Q: The target is bacterial Immunity protein 7: MIEVNGWAVIRESYKEEDDDNELLNSIVKQIESKLNELDYRNEFYSLKCLNGTYHLSIMVNHNHRTVTEHVIDFFKWIAQISKGSYGIMYVQDDEDIERGNEDKFKVWSMKKGKVVELNDIYLSPLNPEIEE
The starting nanobody, numbered sequentially, is: QVQLVESGGGVVQAGGSLRLSCAASGSGIKILVMAWYRQAPGNVRRLVAAISMAFGRTNYEDSVRGRFTISRDNAENTVSLQMNSLKPEDTAIYYCNVDALIRGLSDVYESWGQGTQVTVSS

Structure prediction before any mutation:
Amino acid sequence: MIEVNGWAVIRESYKEEDDDNELLNSIVKQIESKLNELDYRNEFYSLKCLNGTYHLSIMVNHNHRTVTEHVIDFFKWIAQISKGSYGIMYVQDDEDIERGNEDKFKVWSMKKGKVVELNDIYLSPLNPEIEE
Amino acid sequence: QVQLVESGGGVVQAGGSLRLSCAASGSGIKILVMAWYRQAPGNVRRLVAAISMAFGRTNYEDSVRGRFTISRDNAENTVSLQMNSLKPEDTAIYYCNVDALIRGLSDVYESWGQGTQVTVSS
Repeated sequence: MIEVNGWAVIRESYKEEDDDNELLNSIVKQIESKLNELDYRNEFYSLKCLNGTYHLSIMVNHNHRTVTEHVIDFFKWIAQISKGSYGIMYVQDDEDIERGNEDKFKVWSMKKGKVVELNDIYLSPLNPEIEE
Repeated sequence: QVQLVESGGGVVQAGGSLRLSCAASGSGIKILVMAWYRQAPGNVRRLVAAISMAFGRTNYEDSVRGRFTISRDNAENTVSLQMNSLKPEDTAIYYCNVDALIRGLSDVYESWGQGTQVTVSS
């Protein structure tokens, strides 16, 4: 079983002086269009505007690695079209025995137009007896 | 529920080119990945190339990188494989493969084409 939990704040630029509401609106429209294409039942993603700030939520529980790869690709796409967005996504695959990750989270960090895969140092390992 | 129509196989001289095509159809589906696999006699079916339909990310087997190009047409739900600089070891049955989500998003449907023979003569 694969669990994905993550979020992003959608921003057009990571430079504070470069606020551009038209660019932000264009980015949000692109995201809304992509969500309608990918997740028209809103089962994986939620995009909400709270006091003028757009928040993307990601919550997936699935048994197919193809779905997880798709979600990671979506996260990377968000970073590409919205250079100011930042966020984080925790992925746990309890069947990833090949890489020894069955009790660990992998983290996907978004900032400055890039998504980087990292090892989790905050919640992992999920079973303390595995640590030593 | 996903129907695949493959085309483009055949016989070609070493160094030549072929282009494979696969069109996917079906009601109520969301295609995640389309791919080409190949199987030579006595071997297992192995991935050749895959493409994310929504995002365009590609993945290639090392032996074909730089020679084969996978591309997509989202309007037609079609994937193509341009095969250049063909070698005798590329001889195999090539299969189109689709991973799709169907209503409920909890189910992935994998579907395979019938396969098309590619033969590269020396």

A: All structures here are computed, so every effect on binding is a prediction rather than a measurement.

Q: The first mutant has Asp99→Ala and Gly104→Ser in the binder. Asp99 hydrogen-bonds to target Thr66, while Gly104 has no regular contact. Any predicted binding penalty?

A: Yes, a penalty. The mutant cannot be placed reliably on the target. Losing the hydrogen bond may matter, but the two mutations aren't separated.

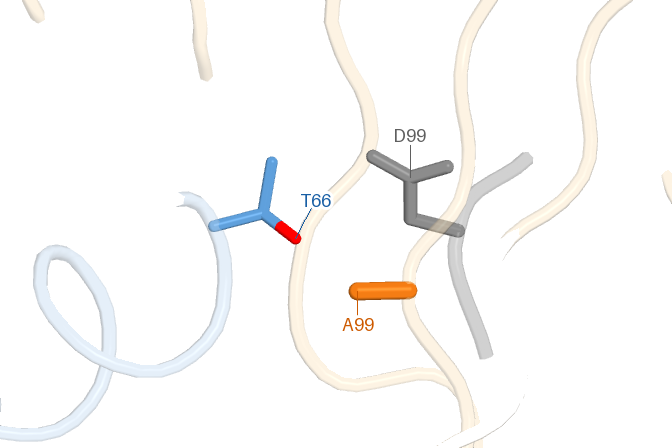
Asp99→Ala beside target Thr66, with the old side chain gray, the new one orange and target residues blue. Dashes in these pictures mark polar contacts in a single prediction; only those that persist from model to model count as bonds in the text.

Q: Binder Phe55 sits among target Lys34, Leu38, His70, Asp73, Phe74 and Trp77, and Val108 touches target His64. Does Phe55→Tyr with Val108→Leu enhance predicted affinity over the start?

A: No, it is diminished, and no dependable pose emerges. The added hydroxyl or the longer leucine may fit poorly.

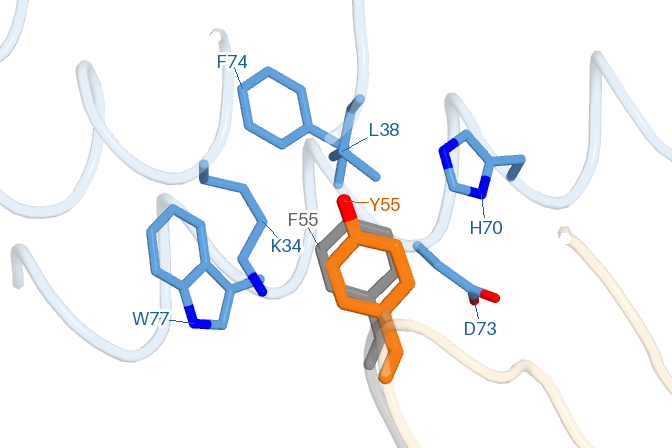
Phe55→Tyr among target Lys34, Leu38, His70, Asp73, Phe74 and Trp77.

Q: Would Ala54→Pro, Leu105→Asp and Ser106→Met be worth keeping? The backbones of Ala54 and Ser106 hydrogen-bond to target Lys34 and His62 respectively; Leu105 has no consistent partner.

A: Yes, predicted binding improves, and all three carry forward. Both bonds persist, while Pro54 gains packing against target Leu38 and His70, and Met106 against Glu43 and Phe44. Asp105 stays unengaged. The added nonpolar contact probably helps, though no single mutation can take the credit.

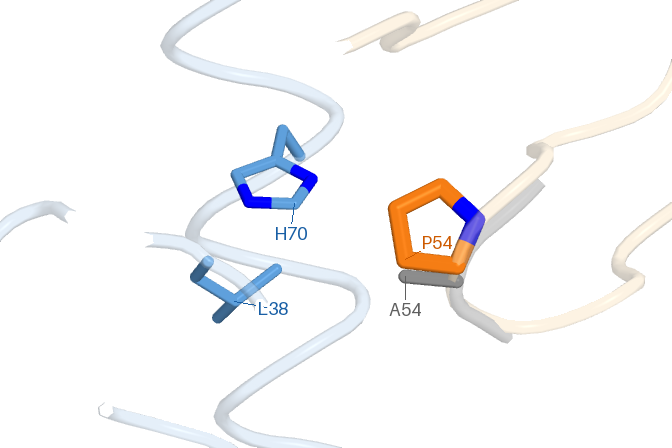
Ala54→Pro beside target Leu38 and His70.

Q: Binder Leu32, in CDR1, rests on target Thr66 and His70. Does Leu32→Thr give the target a stronger predicted partner than the best design so far?

A: No, a much weaker one, with uncertain placement. Threonine is shorter and more polar, so it probably cannot fill leucine's space.

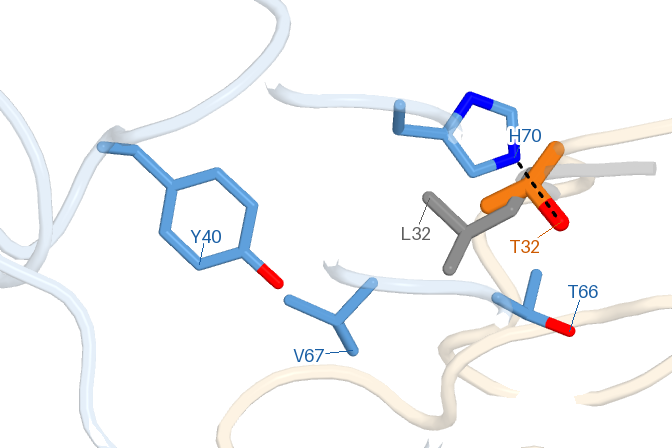
Leu32→Thr near target Tyr40, Thr66, Val67 and His70.

Q: Binder Arg57, in CDR2, forms a salt bridge with target Asp73. What is the expected effect of Arg57→Phe?

A: It is expected to enhance binding, and it stays. Phe57 lies against target Asp73, Lys76 and Gln80. Covering more of this helix seems to outweigh losing both the salt bridge and binder Val33's packing against target Thr66. Even polar side chains offer carbon surfaces to a ring.

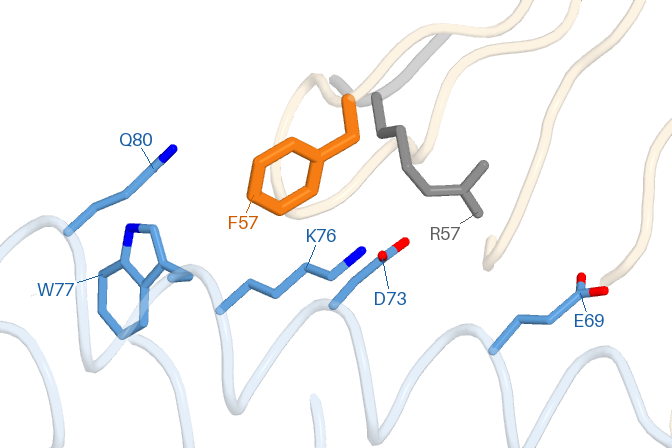
Arg57→Phe near target Glu69, Asp73, Lys76, Trp77 and Gln80.

Q: How do Phe55→His and Asp105→Gly affect recognition? Phe55 occupies the site around target Phe74 and Trp77, while Asp105 has no lasting contact.

A: Predicted recognition suffers badly, and the pose is unresolved. Histidine may be too small and polar for that largely hydrophobic site, though glycine could also loosen CDR3.

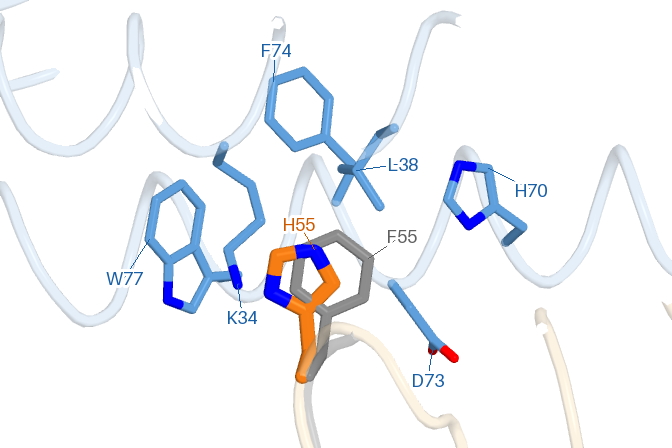
Phe55→His, overlaid on the earlier design's pose, among target Lys34, Leu38, His70, Asp73, Phe74 and Trp77.

Q: Binder Lys30 bonds to target Glu37's backbone and touches Tyr40, while Pro54 meets target Leu38 and His70. Any predicted penalty from Lys30→Phe with Pro54→Ile?

A: Yes, a large one. Phe30 touches target Leu38 and Tyr40 but lacks the hydrogen bond. Ile54 keeps proline's contacts and adds packing against target Lys34. These contacts don't explain so large a drop; losing proline's rigidity is one possibility.

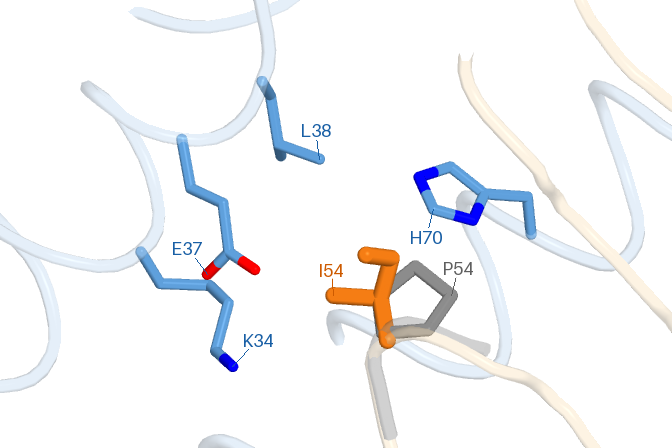
Pro54→Ile near target Lys34, Glu37, Leu38 and His70.

Q: Does a mutant with Gly28→Arg, Phe55→Leu and Asp99→Tyr show enhanced modelled affinity? Gly28 has no regular partner, Phe55 fills the site by target Trp77, and Asp99 bonds to target Thr66.

A: No, it is greatly diminished, with no trustworthy pose. Removing the ring at 55 or crowding position 99 could each be responsible.

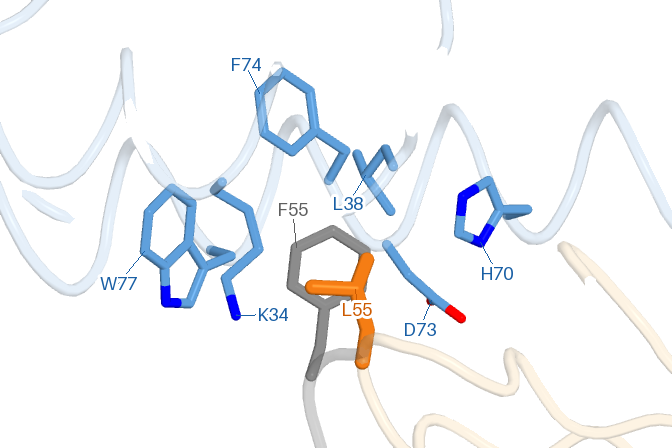
Phe55→Leu among target Lys34, Leu38, His70, Asp73, Phe74 and Trp77.

Q: Would Phe57→Tyr, Arg103→Lys and Val108→Asn be worth adopting? Phe57 covers target Asp73, Lys76 and Gln80, Arg103 has no stable contact, and Val108 meets target His64.

A: No, predicted binding declines sharply, and the binder's position is unclear. Polar asparagine may be a poor substitute for valine, but the other mutations could contribute.

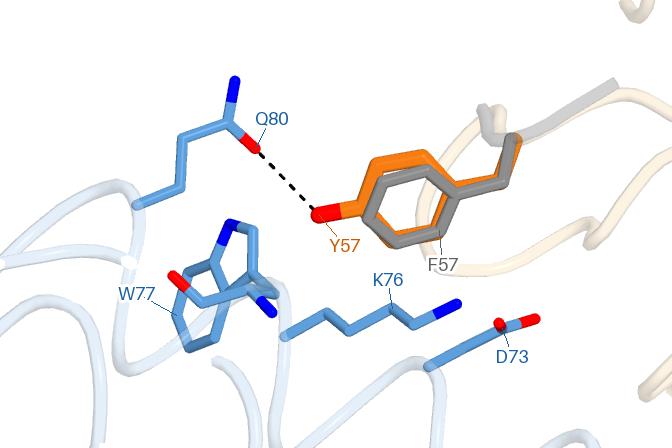
Phe57→Tyr beside target Asp73, Lys76, Trp77 and Gln80.

Q: Do Gly28→Ile, Ser52→Thr and Val108→Ile make a stronger predicted partner? Gly28 is unengaged, Ser52 grazes target Asp73, and Val108 leans on target His64.

A: No, a far weaker one, without a convincing pose. Each mutation adds bulk, so crowding or altered loop shape is plausible.

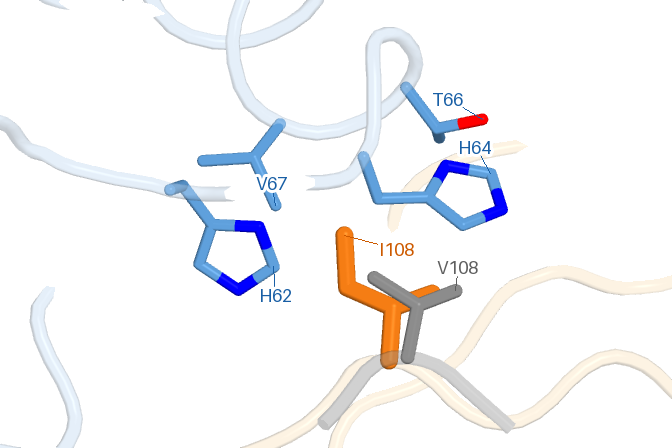
Val108→Ile, overlaid on the earlier design's pose, near target His62, His64, Thr66 and Val67.

Q: What is expected from Val108→Ala alone, trimming the side chain that meets target His64?

A: It is expected to diminish binding greatly. Ala108 still touches His64, and binder Leu32 even gains contact with target Val67, so the contacts alone don't account for it. Valine may simply fill the space more snugly.

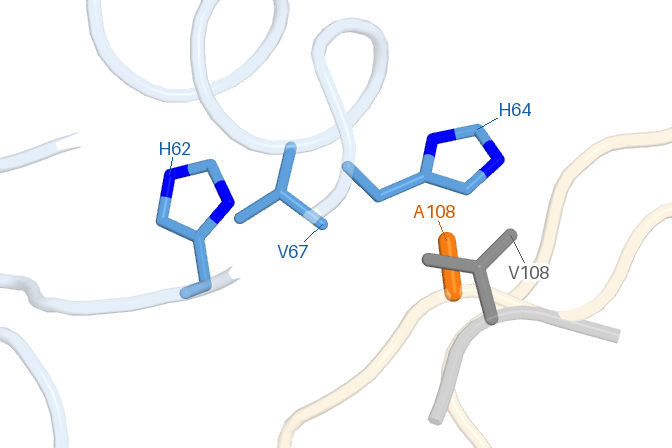
Val108→Ala near target His62, His64 and Val67.

Q: Neither Arg103 nor Asp105 in CDR3 holds the target steadily. How do Arg103→His and Asp105→Arg affect recognition?

A: Predicted recognition suffers. His103 reaches target Tyr40, and binder Lys30 trades its hydrogen bond to target Glu37's backbone for a salt bridge with that residue. These changes offer no clear cause.

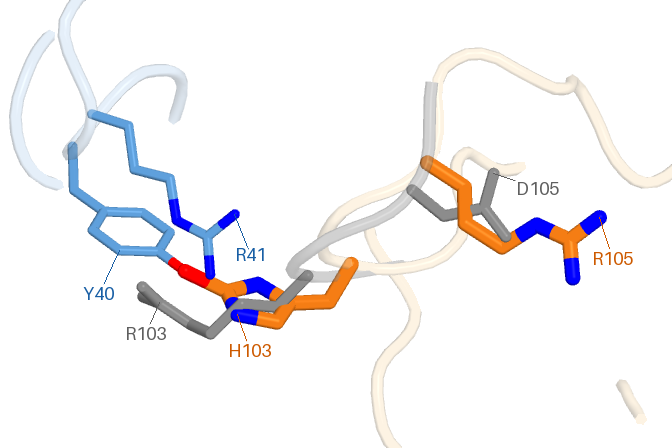
Arg103→His and Asp105→Arg with target Tyr40 and Arg41.

Q: Any predicted penalty from Lys30→Leu with Gly104→Val? Lys30 contacts target Glu37 and Tyr40, and Gly104 has no consistent partner.

A: None; the prediction is a gain, and both carry forward. Leu30 settles against target Leu38, Val104 brushes target Arg41, and binder Arg103 now bonds to Glu37's backbone. The pair may work by adding hydrophobic contact while arginine replaces lysine's bond.

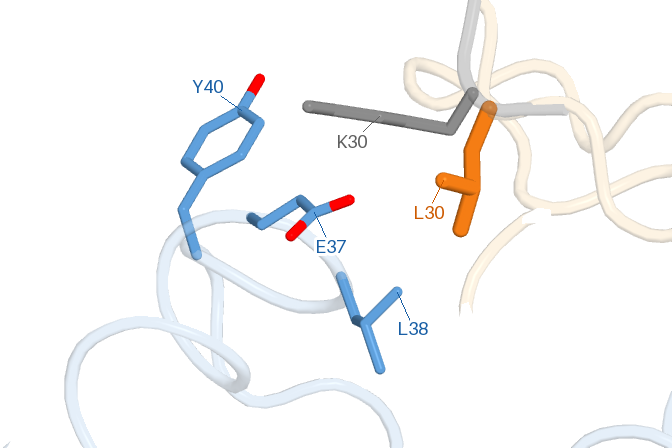
Lys30→Leu near target Glu37, Leu38 and Tyr40.

Q: Binder Asp99 touches and hydrogen-bonds to target Thr66. Does Asp99→Glu enhance computed affinity over the best design so far?

A: No, it is comparable, so Asp99 stays. Glu99 keeps those contacts and also bonds to target His64, while binder Leu101 meets target Phe44. The cost of ordering a longer side chain may offset these gains.

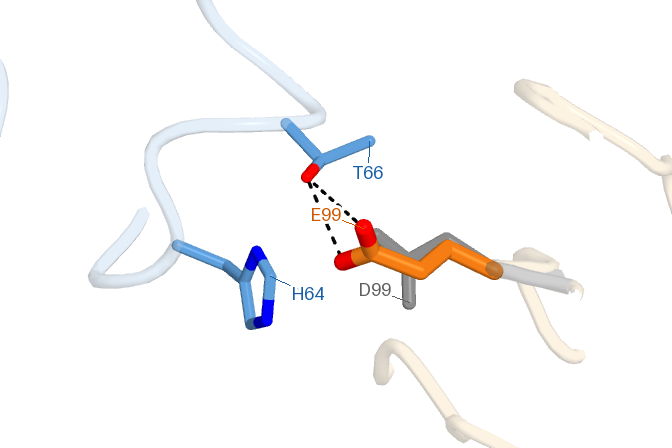
Asp99→Glu beside target His64 and Thr66.

Q: Would Leu30→Trp, Phe57→Thr and Met106→Tyr be worth keeping? Their present side chains meet target Leu38, the helix from Asp73 to Gln80, and Glu43 and Phe44, respectively.

A: No, predicted binding declines steeply. Trp30 adds contacts with target Glu37 and Tyr40, and Tyr106 adds hydrogen bonds to target Asp39 and Arg41. But Thr57 only skims target Asp73, and binder Arg103 loses its bond to Glu37. Uncovering the helix may cost more than the larger rings supply.

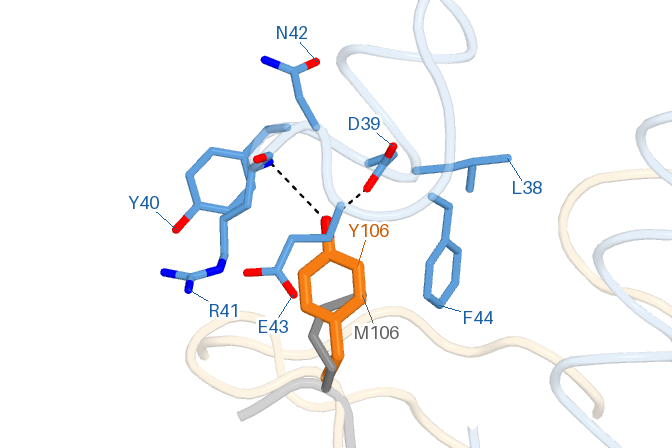
Met106→Tyr beside target residues Leu38 through Phe44.

Q: How does recognition respond to Val33→Pro, Pro54→Ser and Phe57→Asn? Val33 lightly touches target Thr66, Pro54 meets target Lys34, Leu38 and His70, and Phe57 covers that same helix.

A: It suffers severely in the prediction, which settles on no reliable arrangement. Two packing residues turn polar, and proline might distort CDR1; their shares can't be separated.

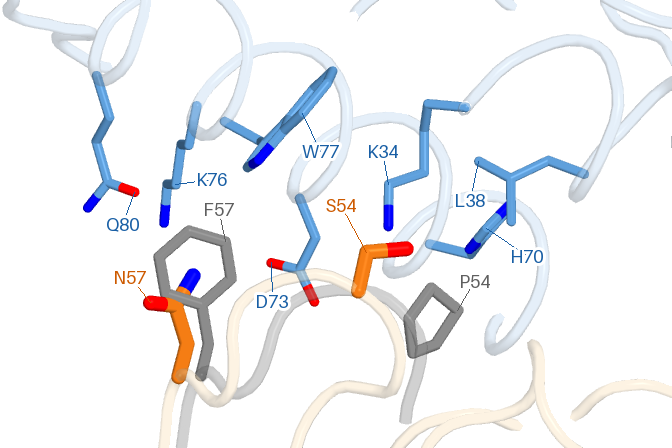
Pro54→Ser and Phe57→Asn, overlaid on the earlier design's pose, near target Lys34, Leu38, His70, Asp73, Lys76, Trp77 and Gln80.

Q: Binder Met106 lies against target Glu43 and Phe44, and its backbone bonds to target His62. Does Met106→Ile make a stronger predicted partner?

A: No, a weaker one. Ile106 keeps the packing but loses the hydrogen bond, perhaps because branching close to the backbone shifts the loop.

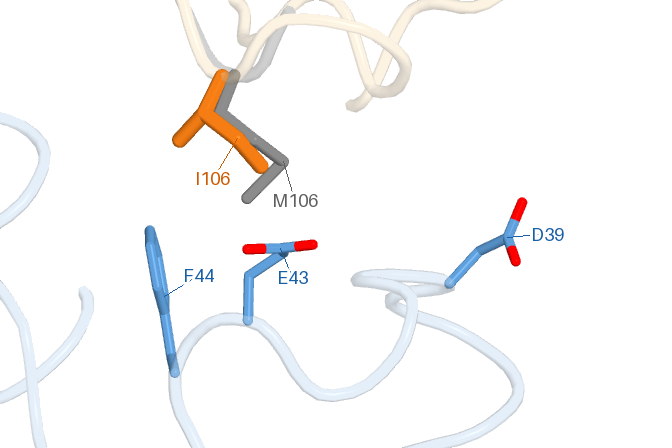
Met106→Ile near target Asp39, Glu43 and Phe44.

Q: Which design comes out best overall?

A: The one carrying Lys30→Leu, Ala54→Pro, Arg57→Phe, Gly104→Val, Leu105→Asp and Ser106→Met. It has a confidently modelled interface and is predicted to bind far better than the start: QVQLVESGGGVVQAGGSLRLSCAASGSGILILVMAWYRQAPGNVRRLVAAISMPFGFTNYEDSVRGRFTISRDNAENTVSLQMNSLKPEDTAIYYCNVDALIRVDMDVYESWGQGTQVTVSS

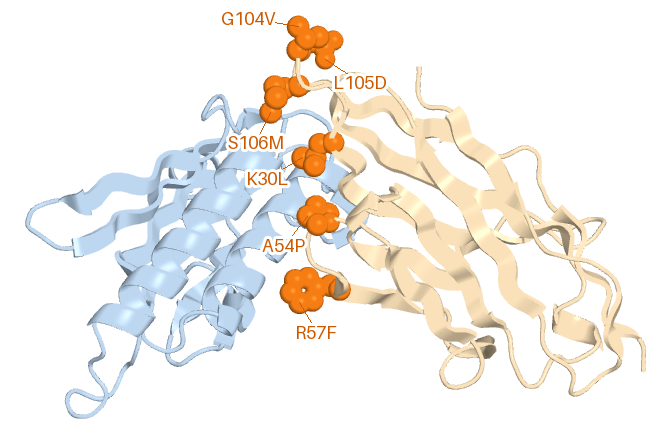
The final complex, with the target pale blue, the binder pale orange and side chains that differ from the start as orange spheres.

Q: What does this target want from a binder?

A: The predictions favor well-fitted nonpolar side chains against its helices. On the binder, that means Phe55 in the site lined by target Leu38, His70, Phe74 and Trp77, supported by Pro54, Phe57, Leu32 and Leu30. In CDR3, they favor Val108 against target His64, an acidic residue at 99 bonding to target Thr66, and unbranched Met106 with its backbone bond to target His62. Binder Arg103 adds hydrogen bonds to target Glu37 and Arg41.

They disfavor threonine at 32, alanine at 108 and isoleucine at 106. Replacing Phe55, Pro54 or Phe57, or enlarging Val108, also looks risky, though that evidence comes only from combined mutations. Extra contacts alone do not assure better predicted binding.